The target is an ABM domain-containing protein from Alteromonadaceae.

Target sequence: MCTTTIEMVSYRLKAGISIEDLRATHSAVNNFCLAQPGFLYRSISQDEHQTWFDVVYWKTMDDAKAAGEAFMQSNIGQILVNLIDNTTMQMRHMLADAEAYPQMLAIYANHGTSETPGL

Starting nanobody, numbered sequentially along the chain: EVQLQASGGGLVQAGGSLRLSCAASGRTSNIIAMAWFRQAPGKEREFVTAIDFFGVPSSYTDSVKGRFTISRDNAKNTVYLEMNSLKPEDTAVYYCATSEKWKSGKSIREGDYDYWGQGTQVTVSS

Predicted starting complex, target first:
């Protein structure tokens, strides 16, 4: 199995920062991630306690770390970190131990069948 | 305004270890980056290492690579420097610093940091 790396960042927003301020970053952060080598998937969500969870899948740990360095040097990275209450921020990198995805065999059926993007 | 209190220095024999701490207080919600610098007698203050908002260490100055490790605890607004395999050339006053802004070009120079601690002395005897 490939050693997929999962990056999970959780945080609350600074006092005075609106949810709309954060939502305004989603498209630009997505575009940043899509341009990075090894990017697989991103999901950002909020729980019932107003904590945000930004979960990103990378092909390798090296890909995740390189993207993190580039993010901190980017304009969108600067915008995002200024919205976050730093005392609530946590980040970890995890190695995927098991993964399941719907379909994949549809690619091999190949009678004009649709191709499913990885993830 | 951010106040920084460095601690953990002392006298240690060559080959020994020390762990430095630097606690931030005051208006800490805007801290983005944290760093360690050091100044040996008769020398200019030099960059040692830094850690970004997400807790990812930057480069280490070459003379400490593999021996020093930076980490941070965001909940405590504290940065640490774990120093192993200490050498007499590591003798210096160690300063912590913080930045509330990410400077374009991300120079690892003193001017990139907004607030400074008063330092803690590390003395490594041969």
């Amino acid at each position: 199995m490939c050693t997929t790396t999962i990056e999970m960042v959780s945080y609350r927003l600074k006092a005075g920062i609106s949810i709309e301020d954060l939502r305004a970053t989603h498209s630009a952060v997505n575009n940043f991630c899509l341009a990075q080598p090894g990017f697989l998937y991103r999901s950002i969500s909020q729980d019932e306690h107003q904590t945000w969870f930004d979960v990103v899948y990378w092909k390798t740990m090296d890909d995740a770390k390189a993207a993190g360095e580039a993010f901190m040097q980017s304009n969108i990275g600067q915008i995002l970190v200024n919205l976050i209450d730093n005392t609530t921020m946590q980040m970890r990198h995890m190695l995927a131990d098991a993964e399941a995805y719907p379909q994949m065999l549809a690619i091999y059926a190949n009678h004009g069948t649709s191709e499913t993007p990885g993830l | 305004e951010v106040q920084l209190q460095a601690s953990g220095g002392g006298l240690v024999q060559a080959g020994g270890s020390l762990r430095l701490s630097c606690a931030a207080s005051g208006r800490t919600s805007n801290i983005i980056a944290m760093a360690w610098f050091r100044q040996a007698p008769g020398k200019e203050r030099e960059f040692v290492t830094a850690i970004d908002f997400f807790g990812v260490p930057s480069s280490y100055t070459d003379s400490v690579k593999g021996r020093f490790t930076i980490s941070r605890d965001n909940a405590k607004n504290t940065v640490y420097l774990e120093m192993n395999s200490l050498k007499p050339e590591d003798t210096a006053v160690y300063y912590c610093a913080t930045s509330e802004k990410w400077k374009s070009g991300k120079s690892i120079r003193e001017g990139d940091y907004d607030y400074w601690g008063q330092g803690t002395q590390v003395t490594v005897s041969s």

Every structure and every effect on binding described here is computed, not measured.

The first step is Phe54Leu, in the binder's CDR2. Phe54 lies against a hydrophobic patch of target residues Val9, Phe71, Met72, Val81, Met89 and Met91. The edit is predicted to destabilize the complex greatly, and the starting sequence remains the working design. No reliable binding pose emerges, perhaps because leucine is too small to span this patch.

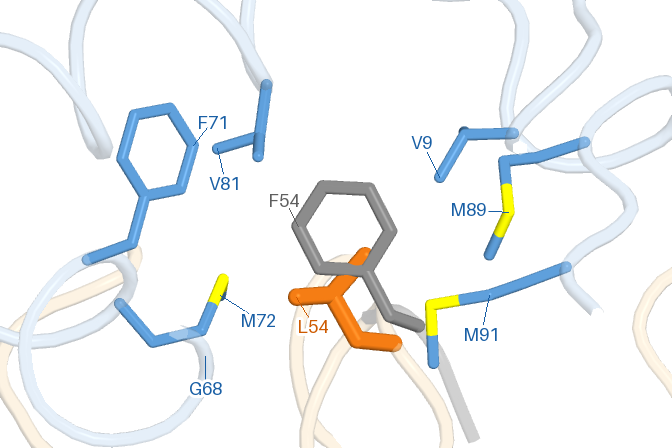
Phe54Leu, with the old side chain gray, the new one orange, and target residues including Phe71, Met72 and Met91 blue. The close-ups each come from a single predicted structure, whose polar contacts are dashed; the discussion ignores those that don't recur across predictions.

Next comes Ile31Lys in CDR1, where the isoleucine's backbone hydrogen-bonds to target Asn86. The variant is expected to be a much weaker binder and is dropped. It cannot be placed confidently on the target. Lysine could make the same backbone bond, so that contact does not explain the loss.

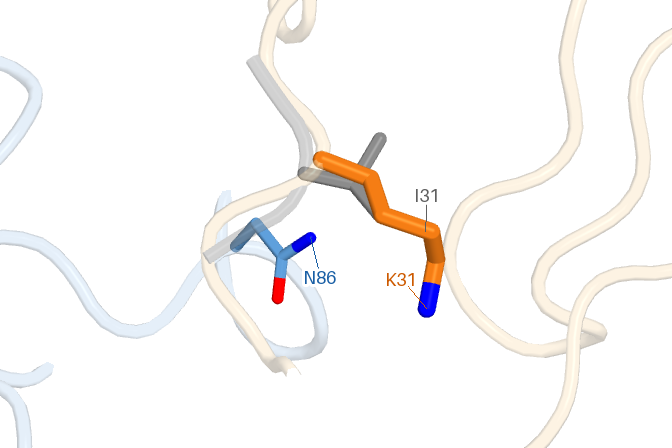
Ile31Lys, laid onto the earlier design's pose, beside target Asn86.

Step three is Asn30Ser+Phe53Leu. Asn30 hydrogen-bonds to target Lys14, while Phe53 rests on target Met72, Val81, Ile84, Asn86 and Met89. The pair underperforms in silico and is set aside. Ser30 keeps the bond, but Leu53 no longer reaches Met72 or Ile84. Thinner packing may be the cost, though the two edits are not separated.

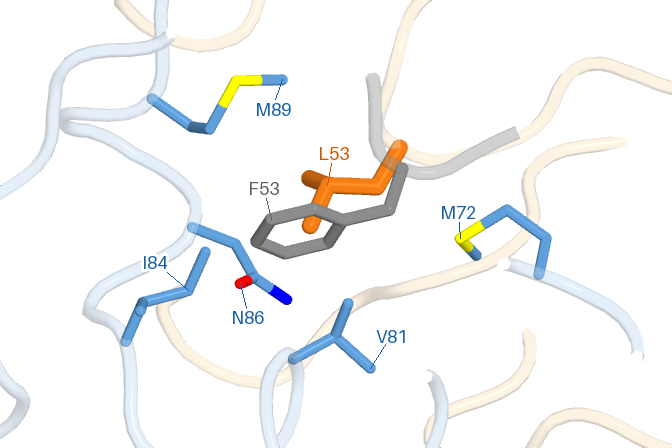
Phe53Leu among target Met72, Val81, Ile84, Asn86 and Met89.

Phe53Ile+Trp102Tyr+Ser107Lys changes the same phenylalanine and two CDR3 residues. Trp102 touches target Met72 and bonds through its backbone to target Gln78; Ser107 has no stable contact. The modelled interaction gets far weaker, so the working design stands. Without a trustworthy pose the cause is unclear, although shrinking two aromatic contact residues is a plausible one.

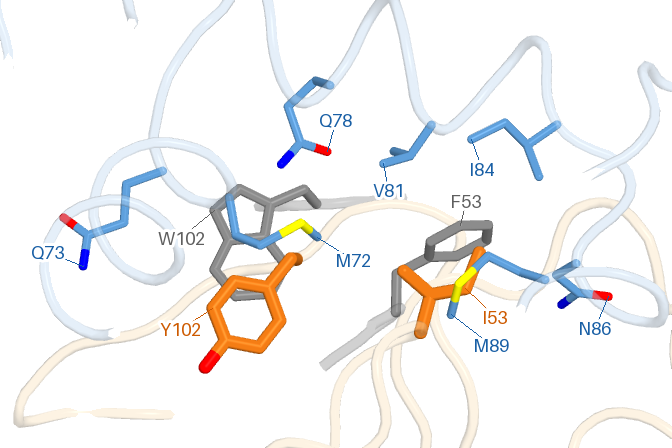
Phe53Ile and Trp102Tyr, with target residues including Met72, Gln78 and Val81.

In Thr28Leu+Trp102Phe, the tryptophan on target Met72 changes along with Thr28, whose backbone bonds to target Asn86. This is expected to hurt, and neither edit is kept. Leu28 preserves its backbone bond, and Phe102 lies against target Met72, Gln73 and Gln78 without the bond to Gln78. Binder Asn30 and Ile32 also lose target Lys14 and Val81, respectively, which suggests that CDR1 sits less well.

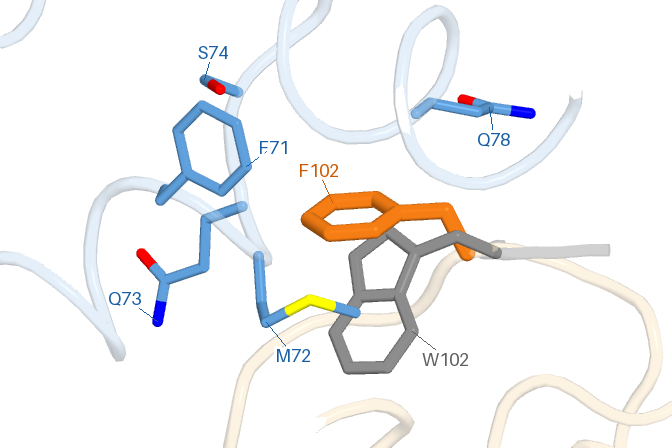
Trp102Phe near target Phe71, Met72, Gln73, Ser74 and Gln78.

Step six, Phe53Met+Phe54Met, replaces both rings that cover the patch around target Met72, Val81 and Met89. A large destabilization is predicted, and the variant is discarded. No dependable pose is found. Methionine is hydrophobic but flexible, so two of them may define the binding surface poorly.

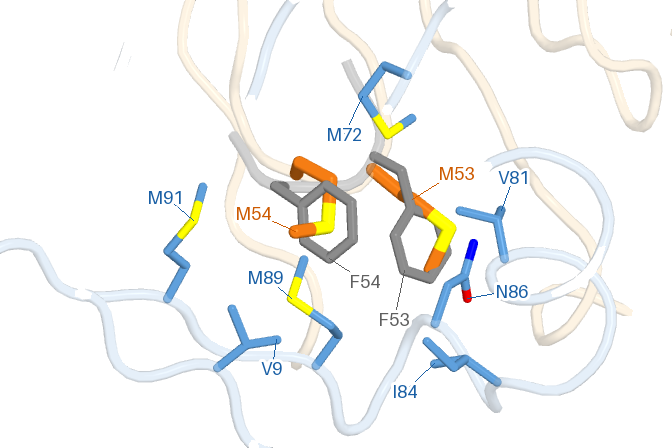
Phe53Met and Phe54Met, with target residues including Met72, Val81, Met89 and Met91.

Asn30Ser+Phe53Leu+Phe54Arg again replaces both rings on that patch, together with the asparagine bonded to target Lys14. The combination is predicted to stabilize the complex and becomes the working design. Ser30 holds Lys14, and Leu53 contacts target Met72, Val81 and Met89. Arg54 runs along target Met72, Met89 and Met91, hydrogen-bonds to the backbone of target Gly68, and forms a salt bridge with target Glu69.

Only Phe54Arg distinguishes this variant from step three, so it earns the credit in this background. Its long aliphatic stem probably preserves packing while its charged tip reaches polar partners at the patch's edge.

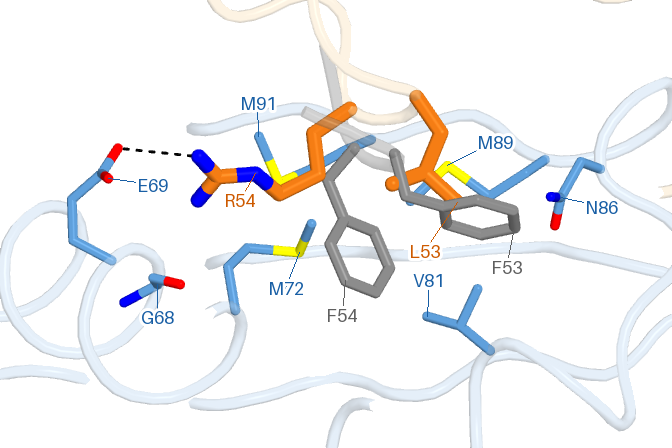
Phe53Leu and Phe54Arg, with target residues including Gly68, Glu69, Met72 and Met89.

Step eight is Ser30Asp+Ile31Asn+Lys103Thr. Ser30 bonds to target Lys14, the Ile31 backbone bonds to target Asn86, and Lys103 grazes target Gln73. The variant underperforms the new working design in silico and is not kept. Asp30 forms a salt bridge with Lys14, Asn31 retains the backbone bond, and Thr103 has no lasting contact. A backbone bond between binder Ala75 and target Thr87 disappears, which may help outweigh the new charge pair.

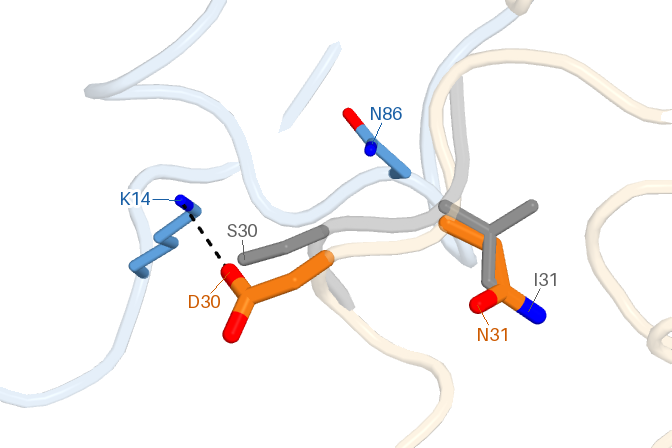
Ser30Asp and Ile31Asn beside target Lys14 and Asn86.

Ser30Lys alone then replaces the hydrogen-bond partner of target Lys14. The modelled interaction is essentially unchanged, and serine stays. Lys30 only brushes target Lys14 and Asn86. Binder Ser29 loses contact with target Asp85, while binder Arg54 gains packing against target Gly68. The bond to Lys14 therefore seems to contribute little.

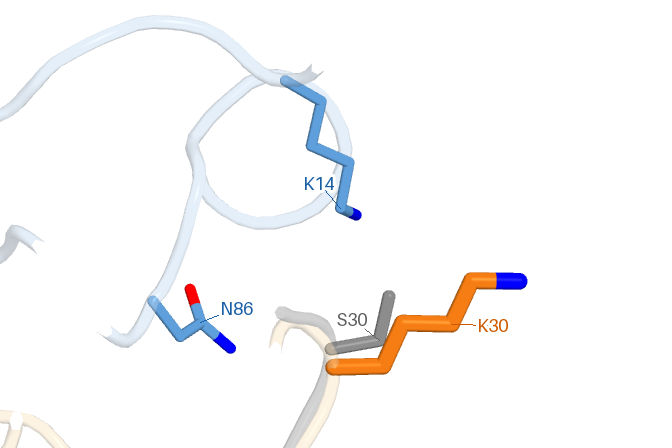
Ser30Lys beside target Lys14 and Asn86.

Arg54Leu replaces the side chain that links target Gly68 and Glu69 to the methionines of the patch. This is expected to hurt badly, so arginine is retained. Leu54 touches target Gly68, Met72, Met89 and Met91 but can make neither the hydrogen bond nor the salt bridge, and binder Leu53 loses Met72. Leucine apparently offers neither phenylalanine's broad face nor arginine's polar reach.

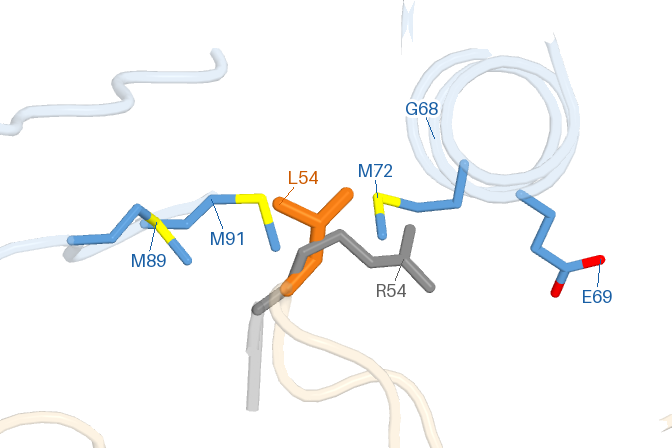
Arg54Leu among target Gly68, Glu69, Met72, Met89 and Met91.

Step eleven, Ser107Tyr, alters a CDR3 residue with no stable target contact. It outperforms the working design in silico and is carried forward. Tyr107 makes no stable contact either, but the backbone of binder Gly105 now bonds to target Gln73, and binder Arg54 settles against target Gly68. The effect may be indirect, through the shape of the loop.

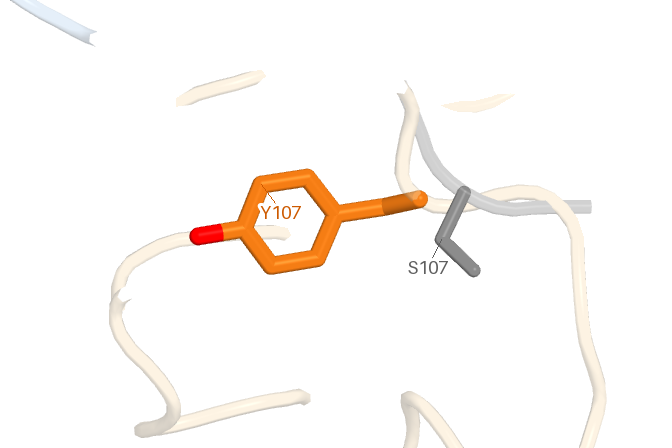
Ser107Tyr, with no target residue close enough to be drawn.

Pro57Ile+Ser104Tyr combines a CDR2 proline that has no persistent contact with a serine that hydrogen-bonds to target Gln73. The modelled interaction gets weaker, and the pair is dropped. Ile57 finds no partner, Tyr104 trades the bond for packing on Gln73, and binder Leu53 loses target Met72 and Val81. Removing the rigid proline may loosen CDR2, though this step cannot assign the blame.

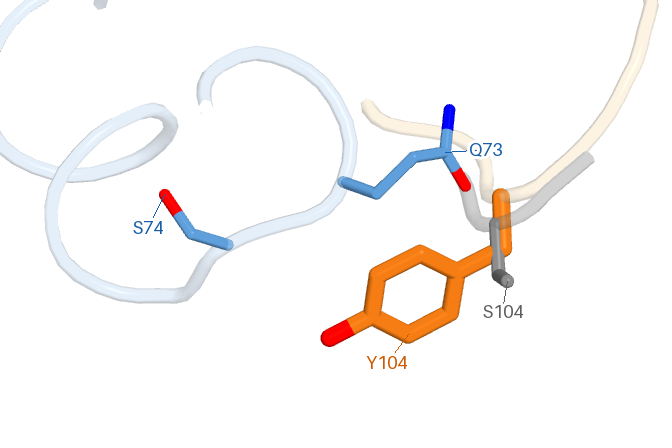
Ser104Tyr beside target Gln73 and Ser74.

Step thirteen is Ser30Leu+Trp102Tyr. Ser30 bonds to target Lys14, and Trp102 by now nestles against target Met72, Gly77, Gln78 and Val81. A much weaker binder is expected, so the working design is unchanged. Leu30 only skims target Lys14 and Asn86. Tyr102 keeps the tryptophan's packing partners and adds bonds to the target backbone at Phe71, Met72 and Gln78, while binder Leu53 loses Met72. Since position 30 tolerated lysine, suspicion falls on the smaller ring at 102, without proof.

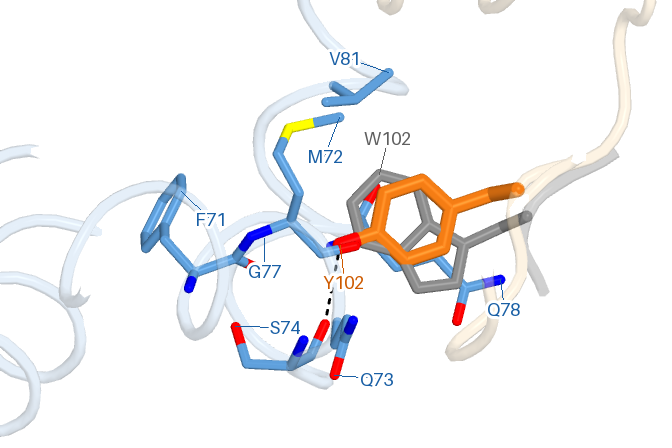
Trp102Tyr, with target residues including Phe71, Met72, Gly77, Gln78 and Val81.

In Lys103Asn+Ser104Tyr, the old lysine lightly touches target Met72 and Gln73, and the serine bonds to Gln73. Together the edits are expected to help, and both join the working design. Asn103 has no stable contact, while Tyr104 lies against target Gln73 and Ser74 and hydrogen-bonds to target Asn75. Binder Trp102 gains a bond to the backbone of target Ser74, and target Met72 gains a backbone bond with binder Gly105 and packing from binder Asp52.

CDR3 seems to fit more closely. Because Ser104Tyr also appeared in the losing pair of step twelve, its value may depend on the accompanying edit.

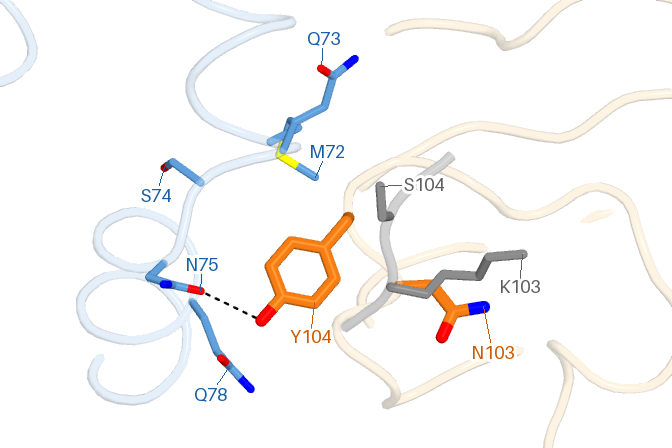
Lys103Asn and Ser104Tyr near target Met72, Gln73, Ser74, Asn75 and Gln78.

Val56Tyr+Trp102Tyr changes a valine that just reaches target Met91, and the tryptophan that contacts target Met72, Ser74, Gly77, Gln78 and Val81. The pair is predicted to destabilize the complex severely and is rejected. Tyr56 meets target Lys65, Met91 and His93, hydrogen-bonding to the histidine, and Tyr102 keeps its packing partners while bonding along the target backbone. Binder Asn74 loses its bond to target Asn86. These contacts do not explain so large a drop, but every variant that replaces Trp102 has underperformed, suggesting that its large ring matters.

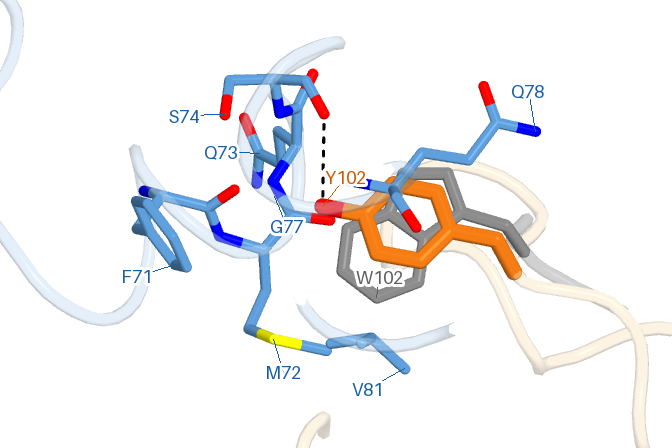
Trp102Tyr, with target residues including Met72, Gln73, Ser74, Gln78 and Val81.

The best design overall comes from step fourteen and carries Asn30Ser+Phe53Leu+Phe54Arg+Lys103Asn+Ser104Tyr+Ser107Tyr. It is expected to be a far stronger binder than the start, and its interface is modelled with confidence.

Final sequence: EVQLQASGGGLVQAGGSLRLSCAASGRTSSIIAMAWFRQAPGKEREFVTAIDLRGVPSSYTDSVKGRFTISRDNAKNTVYLEMNSLKPEDTAVYYCATSEKWNYGKYIREGDYDYWGQGTQVTVSS

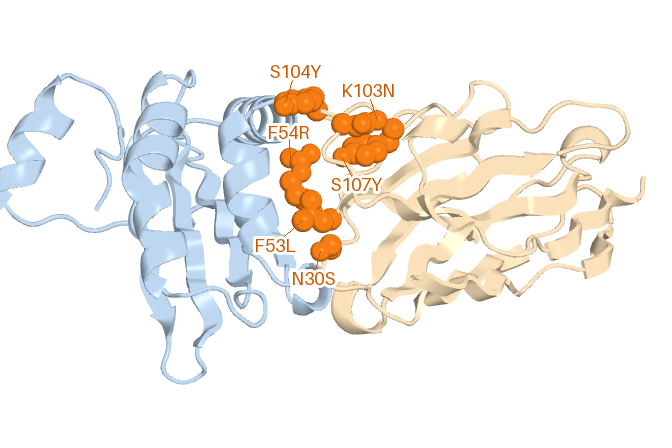
The whole final complex, with the target pale blue, the binder pale orange, and side chains that differ from the start as orange spheres.

The predictions favor a binder that covers the target's hydrophobic surface at Met72, Val81, Met89 and Met91 and hydrogen-bonds around its rim. Binder position 54 does best with arginine, which packs along the methionines and reaches the backbone of target Gly68; its earlier salt bridge to target Glu69 is not among the final contacts. Beside it, position 53 supplies hydrophobic packing, for which leucine suffices when Arg54 is present. In CDR3, the favored residues are tryptophan at 102, tyrosine at 104 together with asparagine at 103, and tyrosine at 107, which seems to act indirectly. The backbones of binder Ser29, Ile31 and framework Ala75 hold target Asn86 and Thr87, while position 30 accepts serine or lysine.

The predictions disfavor leucine at 54 and lysine at 31. They also argue against smaller aromatic rings at 102 and methionines at both 53 and 54, although that evidence comes from combined edits. Extra hydrogen bonds or a new salt bridge do not by themselves make the modelled interaction stronger.